# Side-chain swaps in a nanobody designed against GldH

The target was GldH, a gliding motility lipoprotein from Flavobacteriaceae.

Target sequence: MNNSVWKLEEPVVFEVDIDDINSQQNLFLNVRTDSDYPYRNLYIISKMILPNGAVLKDTLEYEMADAFGNWLGDGLTDVKDNKLYYLEKYKFPRKGTYTFEFYQAMRKRGEIDGIQELKGVTDVGLRIEKIQD

Starting nanobody: QVQLQESGGGLVQAGGSLRLSCAGSGRTLSTYDIAWFRQAPGKEREFVSSIYTGSGKTVYRDSVKGRFTIARDNAANAVYLQMNSLKPEDTAVYYCAADRIFEDVEYWGQGTQVTVSS

Modelled complex:
């Protein structure tokens, strides 16, 4: 993230070549936050663009802090790492290049428009882990 | 709310070219994913090509890859489908559709007829 700001309509993008269509896999988002992140939750819209043009779109909600305001991510400083489930036991239906787009979908309470510049998210990563037998 | 209008269809001989236009009004298309679909009489509507606003990714149906090119023109508020090396099998009504990540509604144009004679 440039300057720890995640702009509305500017997704984080990953391209991944998939050769394994036989194994189930867990997909995670690794989200790093700092002390500028002011919300207890994080809403993300995901878009997976398959090699054939099919789209898998989801709205994802994550807790970033508990009910007492304690941050849930790992870290000894004000920077926290959050490993968040995106897809569980997913089996890729075809080989080829998949494009993932992740949009922040945060809204202020009572407002129609989304937050234009979400502060406090320093990094977003995609992790794909093969599920063993 | 956006309205879509297709244009550029017509009759062309096999091997010829056409450029379809999907023009937007009401809102700029720059924030919308745009896809072209086509439907021949008695057949199901099928995907042709798409362009995605976030990544800039373009996708093509295998049967048109290398012959068709999708491109966005934000200054004209339009998306084009350049169709080269046309075949009789490409004969159909072509529709553009728009989808925006933060809206629950897909928008569709009225369609433009493309007829490729042998």
């Amino acid at each position: 993230m440039n300057n720890s700001v995640w702009k509305l309509e500017e997704p984080v993008v990953f391209e991944v070549d998939i050769d394994d269509i036989n194994s189930q896999q867990n997909l995670f988002l690794n989200v790093r936050t700092d002390s500028d992140y002011p919300y207890r939750n994080l809403y993300i819209i995901s878009k997976m663009i398959l090699p054939n043009g099919a789209v898998l779109k989801d709205t994802l909600e994550y807790e970033m802090a508990d009910a007492f305001g304690n941050w849930l991510g790992d870290g000894l400083t004000d920077v926290k790492d959050n490993k968040l489930y995106y897809l569980e036991k997913y089996k890729f239906p075809r080989k080829g290049t998949y494009t993932f787009e992740f949009y922040q979908a945060m809204r202020k309470r009572g407002e129609i428009d989304g937050i234009q510049e979400l502060k406090g998210v320093t990094d977003v990563g995609l992790r794909i882990e093969k599920i063993q037998d | 709310q956006v309205q879509l209008q297709e244009s550029g269809g017509g009759l062309v001989q096999a091997g010829g070219s056409l450029r379809l236009s999907c023009a937007g009004s009401g809102r700029t298309l720059s924030t919308y994913d745009i896809a072209w679909f086509r439907q021949a009489p008695g057949k199901e509507r099928e995907f042709v090509s798409s362009i995605y606003t976030g990544s800039g990714k373009t996708v093509y149906r295998d049967s048109v890859k290398g012959r068709f090119t999708i491109a966005r023109d934000n200054a004209a508020n339009a998306v084009y489908l350049q169709m080269n090396s046309l075949k009789p099998e490409d004969t159909a009504v072509y529709y553009c559709a728009a989808d925006r990540i933060f809206e629950d509604v897909e928008y569709w144009g009225q369609g433009t007829q493309v007829t490729v004679s042998s």

The site lay on a set of strands and their adjoining loops. It combined hydrophobic and aromatic residues (L8, V13, I45, I49, V55, Y103) with lysines (K47, K57) and glutamates (E9, E101). Numbering is sequential along each chain and follows no antibody scheme.

All structures and effects on binding were computed, and none was checked by experiment. Each mutant was built from and compared with the baseline, the best design up to that point.

## D33E

Predicted binding was reduced by D33E. In CDR1, the aspartate had formed a salt bridge with target K47. Glutamate kept the charge on a longer side chain, but the mutant could not be placed reliably on the target, suggesting that reach mattered as well as charge.

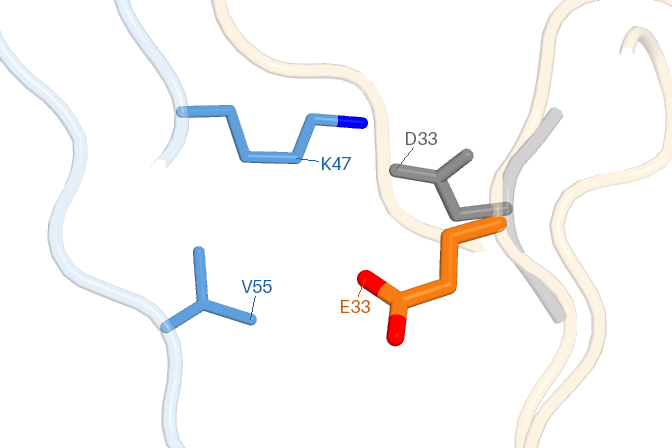
D33E overlaid on the baseline pose near target K47 and V55, with the old side chain gray, the new one orange and target residues blue. Only one of the repeated predictions is pictured each time, with dashes for its possible hydrogen bonds; the discussion ignores those that don't recur across predictions.

## S55P

The S55P mutant underperformed in silico. This CDR2 serine had rested against target V13 and E101, hydrogen bonding to E101 through both side chain and backbone. Proline has neither a hydroxyl nor a backbone NH to donate, which may explain why the binding mode became uncertain.

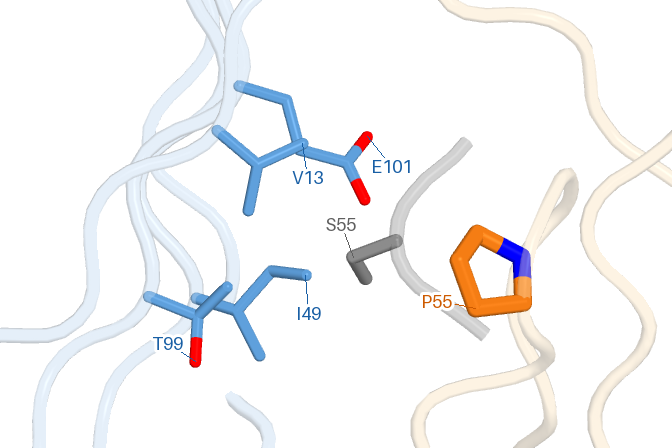
S55P overlaid on the baseline pose, with target V13, I49, T99 and E101.

## F102M

With F102M, the modelled interface deteriorated. The CDR3 phenylalanine had nestled among target L8, E9, I45, Y103 and A105. Methionine is also hydrophobic but gave no dependable pose, so this patch probably favored a flat, rigid ring over a flexible chain.

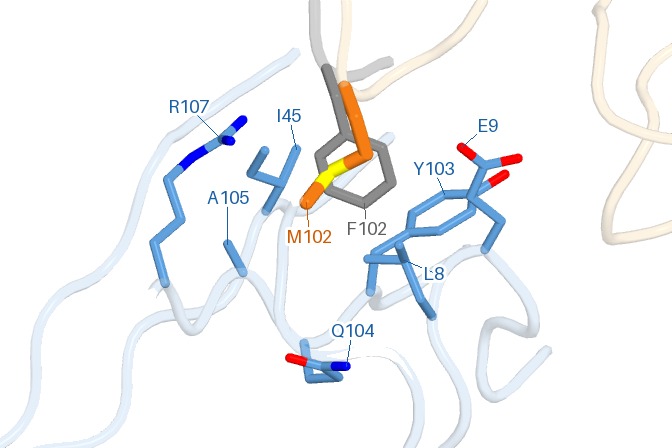
F102M beside target L8, E9, I45, Y103, Q104, A105 and R107.

## D99E and F102Y

Together, D99E and F102Y were expected to enhance affinity. In CDR3, D99 had only grazed target K57, whereas the longer glutamate formed a salt bridge with it. Y102 preserved the phenylalanine's packing and added hydrogen bonds to the backbone of target E9 and Q104. Binder I101 also gained a backbone hydrogen bond to target K57.

Both swaps plausibly helped, but neither was tested alone. The double mutant became the baseline.

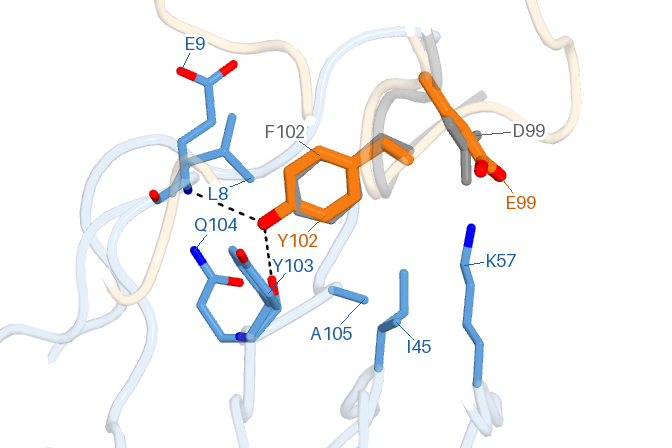
D99E and F102Y with target L8, E9, I45, K57, Y103, Q104 and A105.

## T31L

T31L left predicted binding essentially unchanged. The CDR1 threonine had leaned on target E9, which leucine merely brushed. That contact apparently contributed little, and the baseline kept threonine.

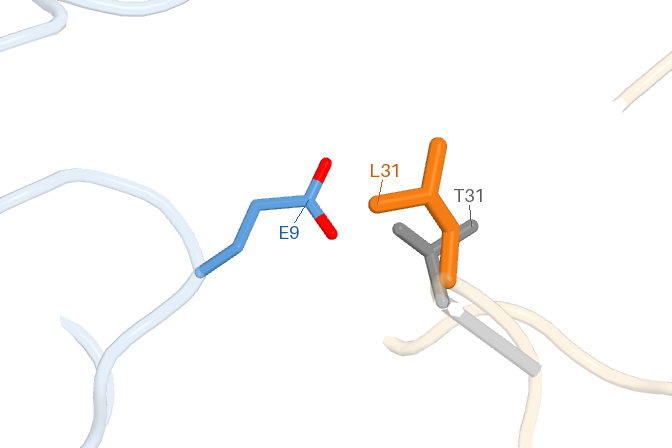
T31L next to target E9.

## K57N

Swapping the binder's K57 for asparagine was expected to reduce affinity sharply. This CDR2 lysine had lain against target I49 and T99, and the mutant had no well-defined pose. Lysine's long aliphatic stem can cover nonpolar surface, a role that the short, polar asparagine probably could not fill.

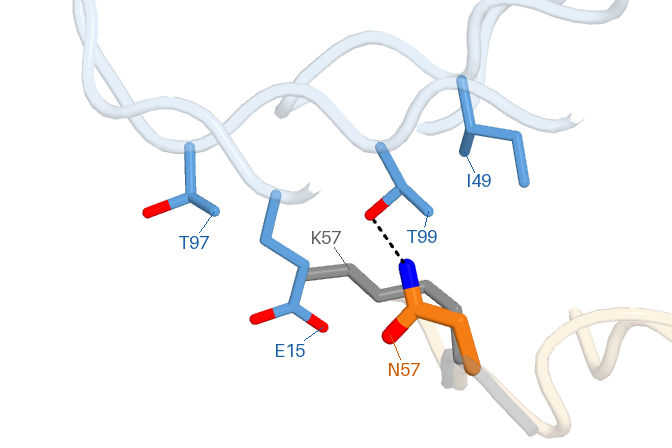
Binder K57N with target E15, I49, T97 and T99.

## D104I

Predicted binding fell with D104I. The CDR3 aspartate had made a salt bridge with target K57, and without it the model did not settle on a convincing complex. Isoleucine offers no partner for a lysine's charge, a likely reason for the decline.

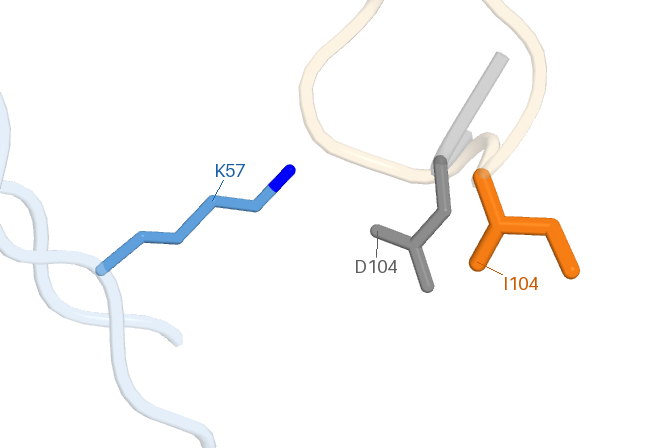
D104I near target K57.

## G54V

The modelled interface deteriorated markedly with G54V. This CDR2 glycine had sat in light contact with target P11, V13, E101 and Y103. The valine mutant could not be docked with confidence, perhaps because a branched side chain crowded the loop's close approach.

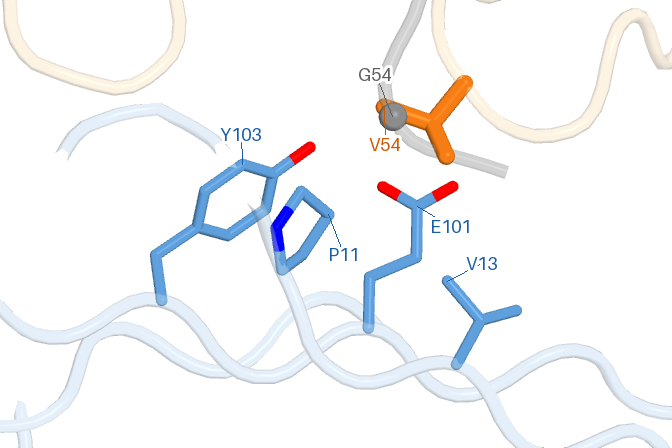
G54V with target P11, V13, E101 and Y103.

## G54P

G54P underperformed by a wide margin in silico. Glycine's glancing contacts again gave way to an uncertain pose. Proline, like valine, adds bulk and restricts the backbone, so the position seemed to need glycine's small size, its conformational freedom, or both.

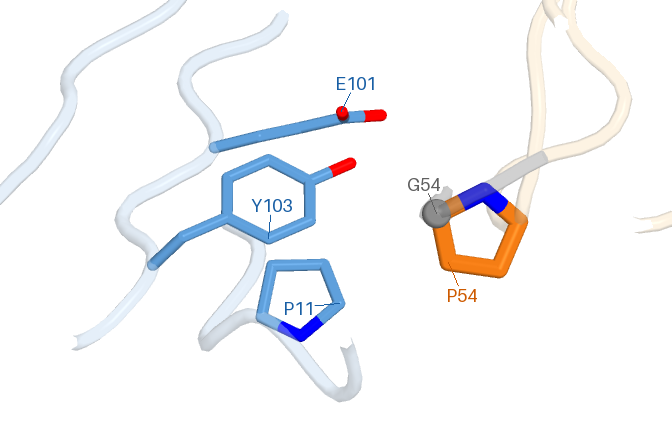
G54P with target P11, E101 and Y103.

## Y102K

Y102K greatly reduced predicted binding. Tyrosine had filled the patch around target L8, I45 and Y103 while hydrogen bonding to the backbone of E9 and Q104. No trustworthy pose emerged with lysine, which presumably lost the ring's packing and brought a charge into largely nonpolar surroundings.

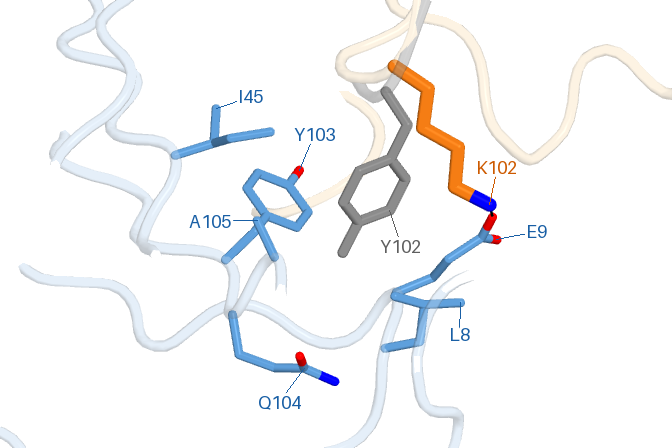
Y102K with target L8, E9, I45, Y103, Q104 and A105.

## S55Y

A large loss of affinity was predicted for S55Y. Tyrosine retains a hydroxyl but holds it much farther from the backbone, and the mutant's placement was unresolved. Taken with S55P, this suggested that the spot against target V13 and E101 suited a small hydrogen bond donor.

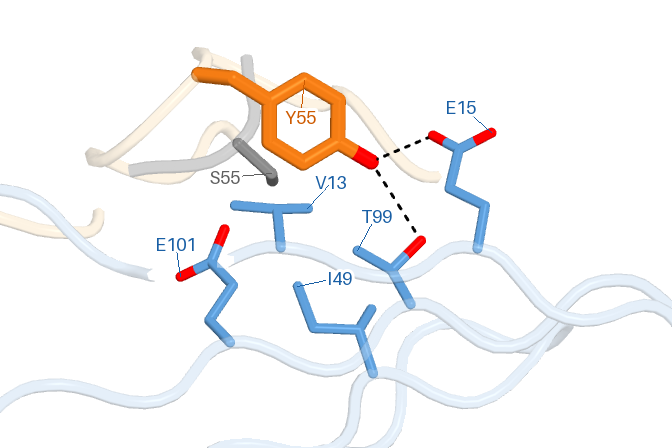
S55Y with target V13, E15, I49, T99 and E101.

## I101M

The I101M mutant fell far below the baseline in silico. The CDR3 isoleucine had been seated against target I45, K47, K57 and Y103, with a backbone hydrogen bond to K57. Methionine yielded no reliable complex, implying that isoleucine's particular shape mattered beyond its hydrophobicity.

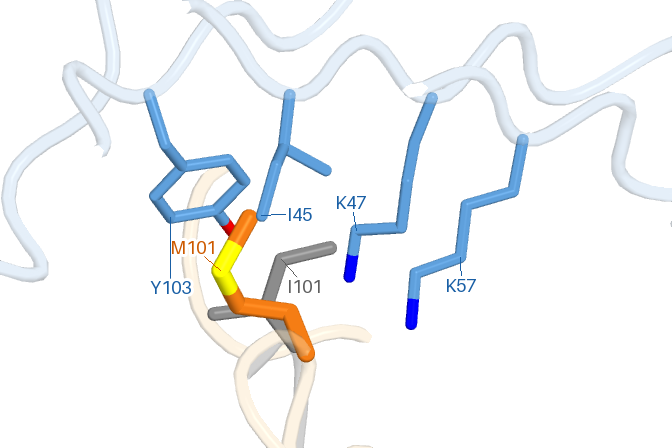
I101M with target I45, K47, K57 and Y103.

## R100Y

R100Y greatly improved predicted binding. In CDR3, the arginine had formed a salt bridge with target E9, whereas tyrosine both hydrogen bonded to E9 and lay against it. Elsewhere, binder Y52 gained contact with target K47, and binder D33 came close to the like charge of target E101.

An exposed salt bridge is often worth little because water competes for both charges, so a ring combining packing with a hydrogen bond may have served better. Removing a positive charge near the target's lysines may also have helped. This mutant became the baseline.

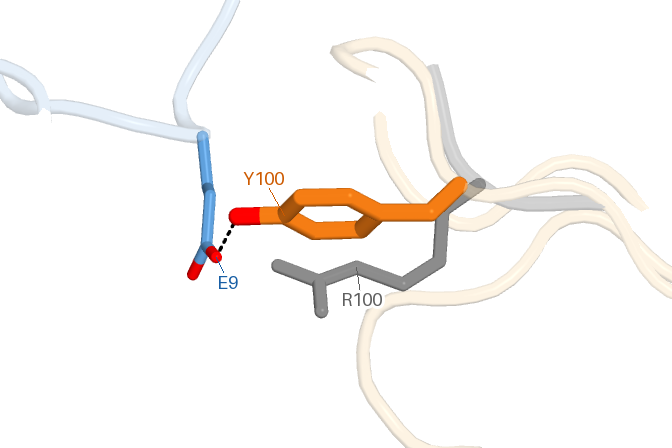
R100Y beside target E9.

## D33N and I101V

Combining D33N with I101V made the modelled interface much worse. N33 made no persistent target contact, giving up the salt bridge with K47 along with the unfavorable approach to E101. The smaller V101 still touched target I45 and Y103 but lost K47 and K57, including the backbone hydrogen bond. Binder Y52 also lost contact with target K47.

The losses centered on the target's lysines, although each swap's share could not be separated.

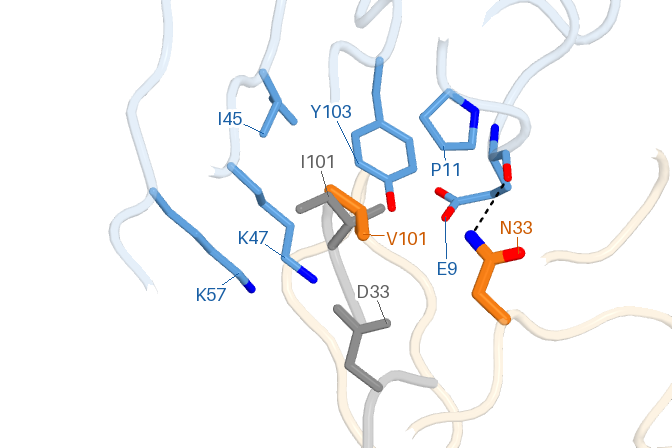
D33N and I101V with target E9, P11, I45, K47, K57 and Y103.

## D33N and D104Q

The pair D33N and D104Q was expected to reduce affinity substantially. The aspartates had formed salt bridges with target K47 and K57, respectively, and their neutral replacements left the pose in doubt. Lost charge pairing was a likely cause, but neither swap could be singled out.

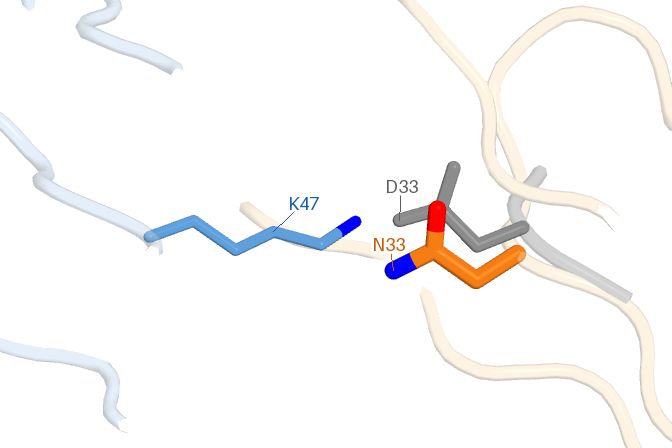
D33N, from the double mutant, near target K47.

## Y102D

Predicted binding dropped steeply with Y102D. Aspartate found a salt bridge with target R107 but gave up the tyrosine's packing and its hydrogen bonds to the target backbone. Binder Y52 lost contact with target K47, and binder I101 no longer packed against target K57. Meanwhile, binder Y52 hydrogen bonded to the backbone of target G53, and binder K57 touched target I49.

These gains evidently did not compensate. As with methionine and lysine, the result pointed to a need for an aromatic ring.

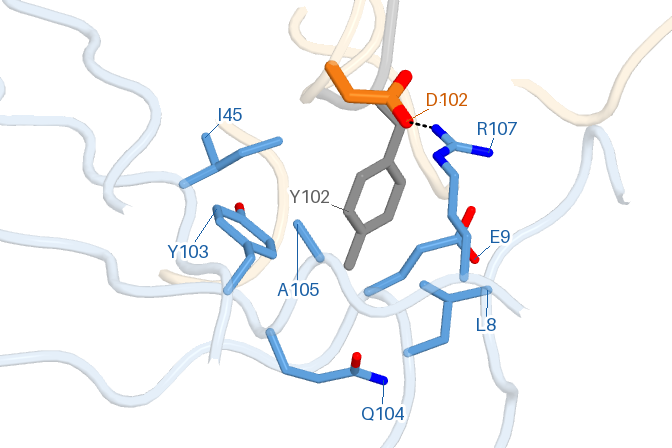
Y102D with target L8, E9, I45, Y103, Q104, A105 and R107.

## T58I

The T58I mutant outperformed the baseline in silico and was carried forward. Neither threonine nor isoleucine at this CDR2 position made lasting contact with the target. The neighboring binder K57 regained contact with target I49, so the swap may have acted through loop conformation. That contact also appeared with Y102D, however, and the contacts alone did not explain the improvement.

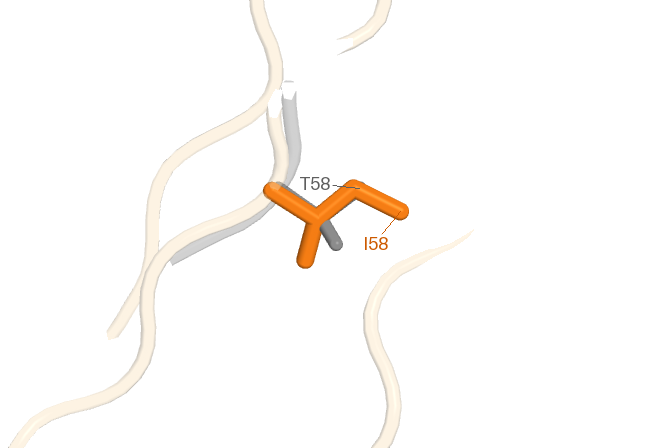
T58I, with no target residue close enough to be drawn.

## The resulting design

The best design carried T58I, D99E, R100Y and F102Y. It far outperformed the starting nanobody in silico, and its interface was modelled with confidence.

Final sequence: QVQLQESGGGLVQAGGSLRLSCAGSGRTLSTYDIAWFRQAPGKEREFVSSIYTGSGKIVYRDSVKGRFTIARDNAANAVYLQMNSLKPEDTAVYYCAAEYIYEDVEYWGQGTQVTVSS

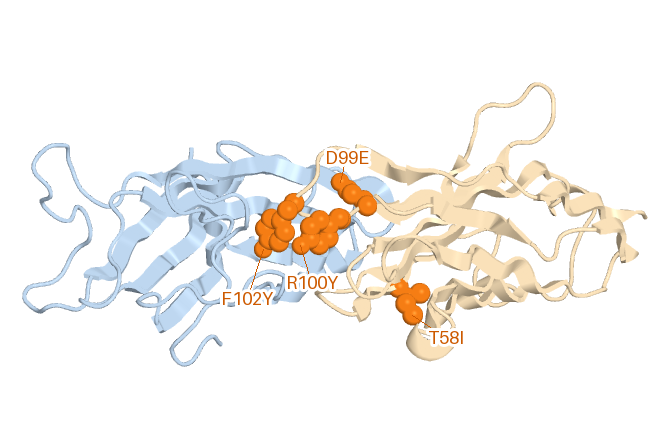
The final complex, with the target pale blue, the binder pale orange and the side chains that differ from the start as orange spheres.

## What the predictions favored

CDR3 carried much of the interface. The predictions favored an aromatic ring at binder position 102, in the patch formed by target L8, I45, Y103 and A105, with tyrosine also reaching the target backbone. They favored isoleucine at 101, and tyrosine over arginine at 100, against target E9.

The target's lysines were best met by acids of suitable length. In the final model, binder D33 paired with target K47, and binder E99 with both K47 and K57. Binder D104 also appeared worth retaining, although its salt bridge was not among the final contacts.

In CDR2, the preferred residues were glycine at 54, serine at 55 against target E101, lysine at 57 over target I49 and T99, and isoleucine at 58, which seemed to act indirectly. Binder Y52, V59 and framework F47 added packing but were never varied.

The predictions disfavored bulk or proline at binder positions 54 and 55, nonaromatic residues at 102, reshaping I101, shortening K57, lengthening D33 and neutralizing the acids facing the target's lysines.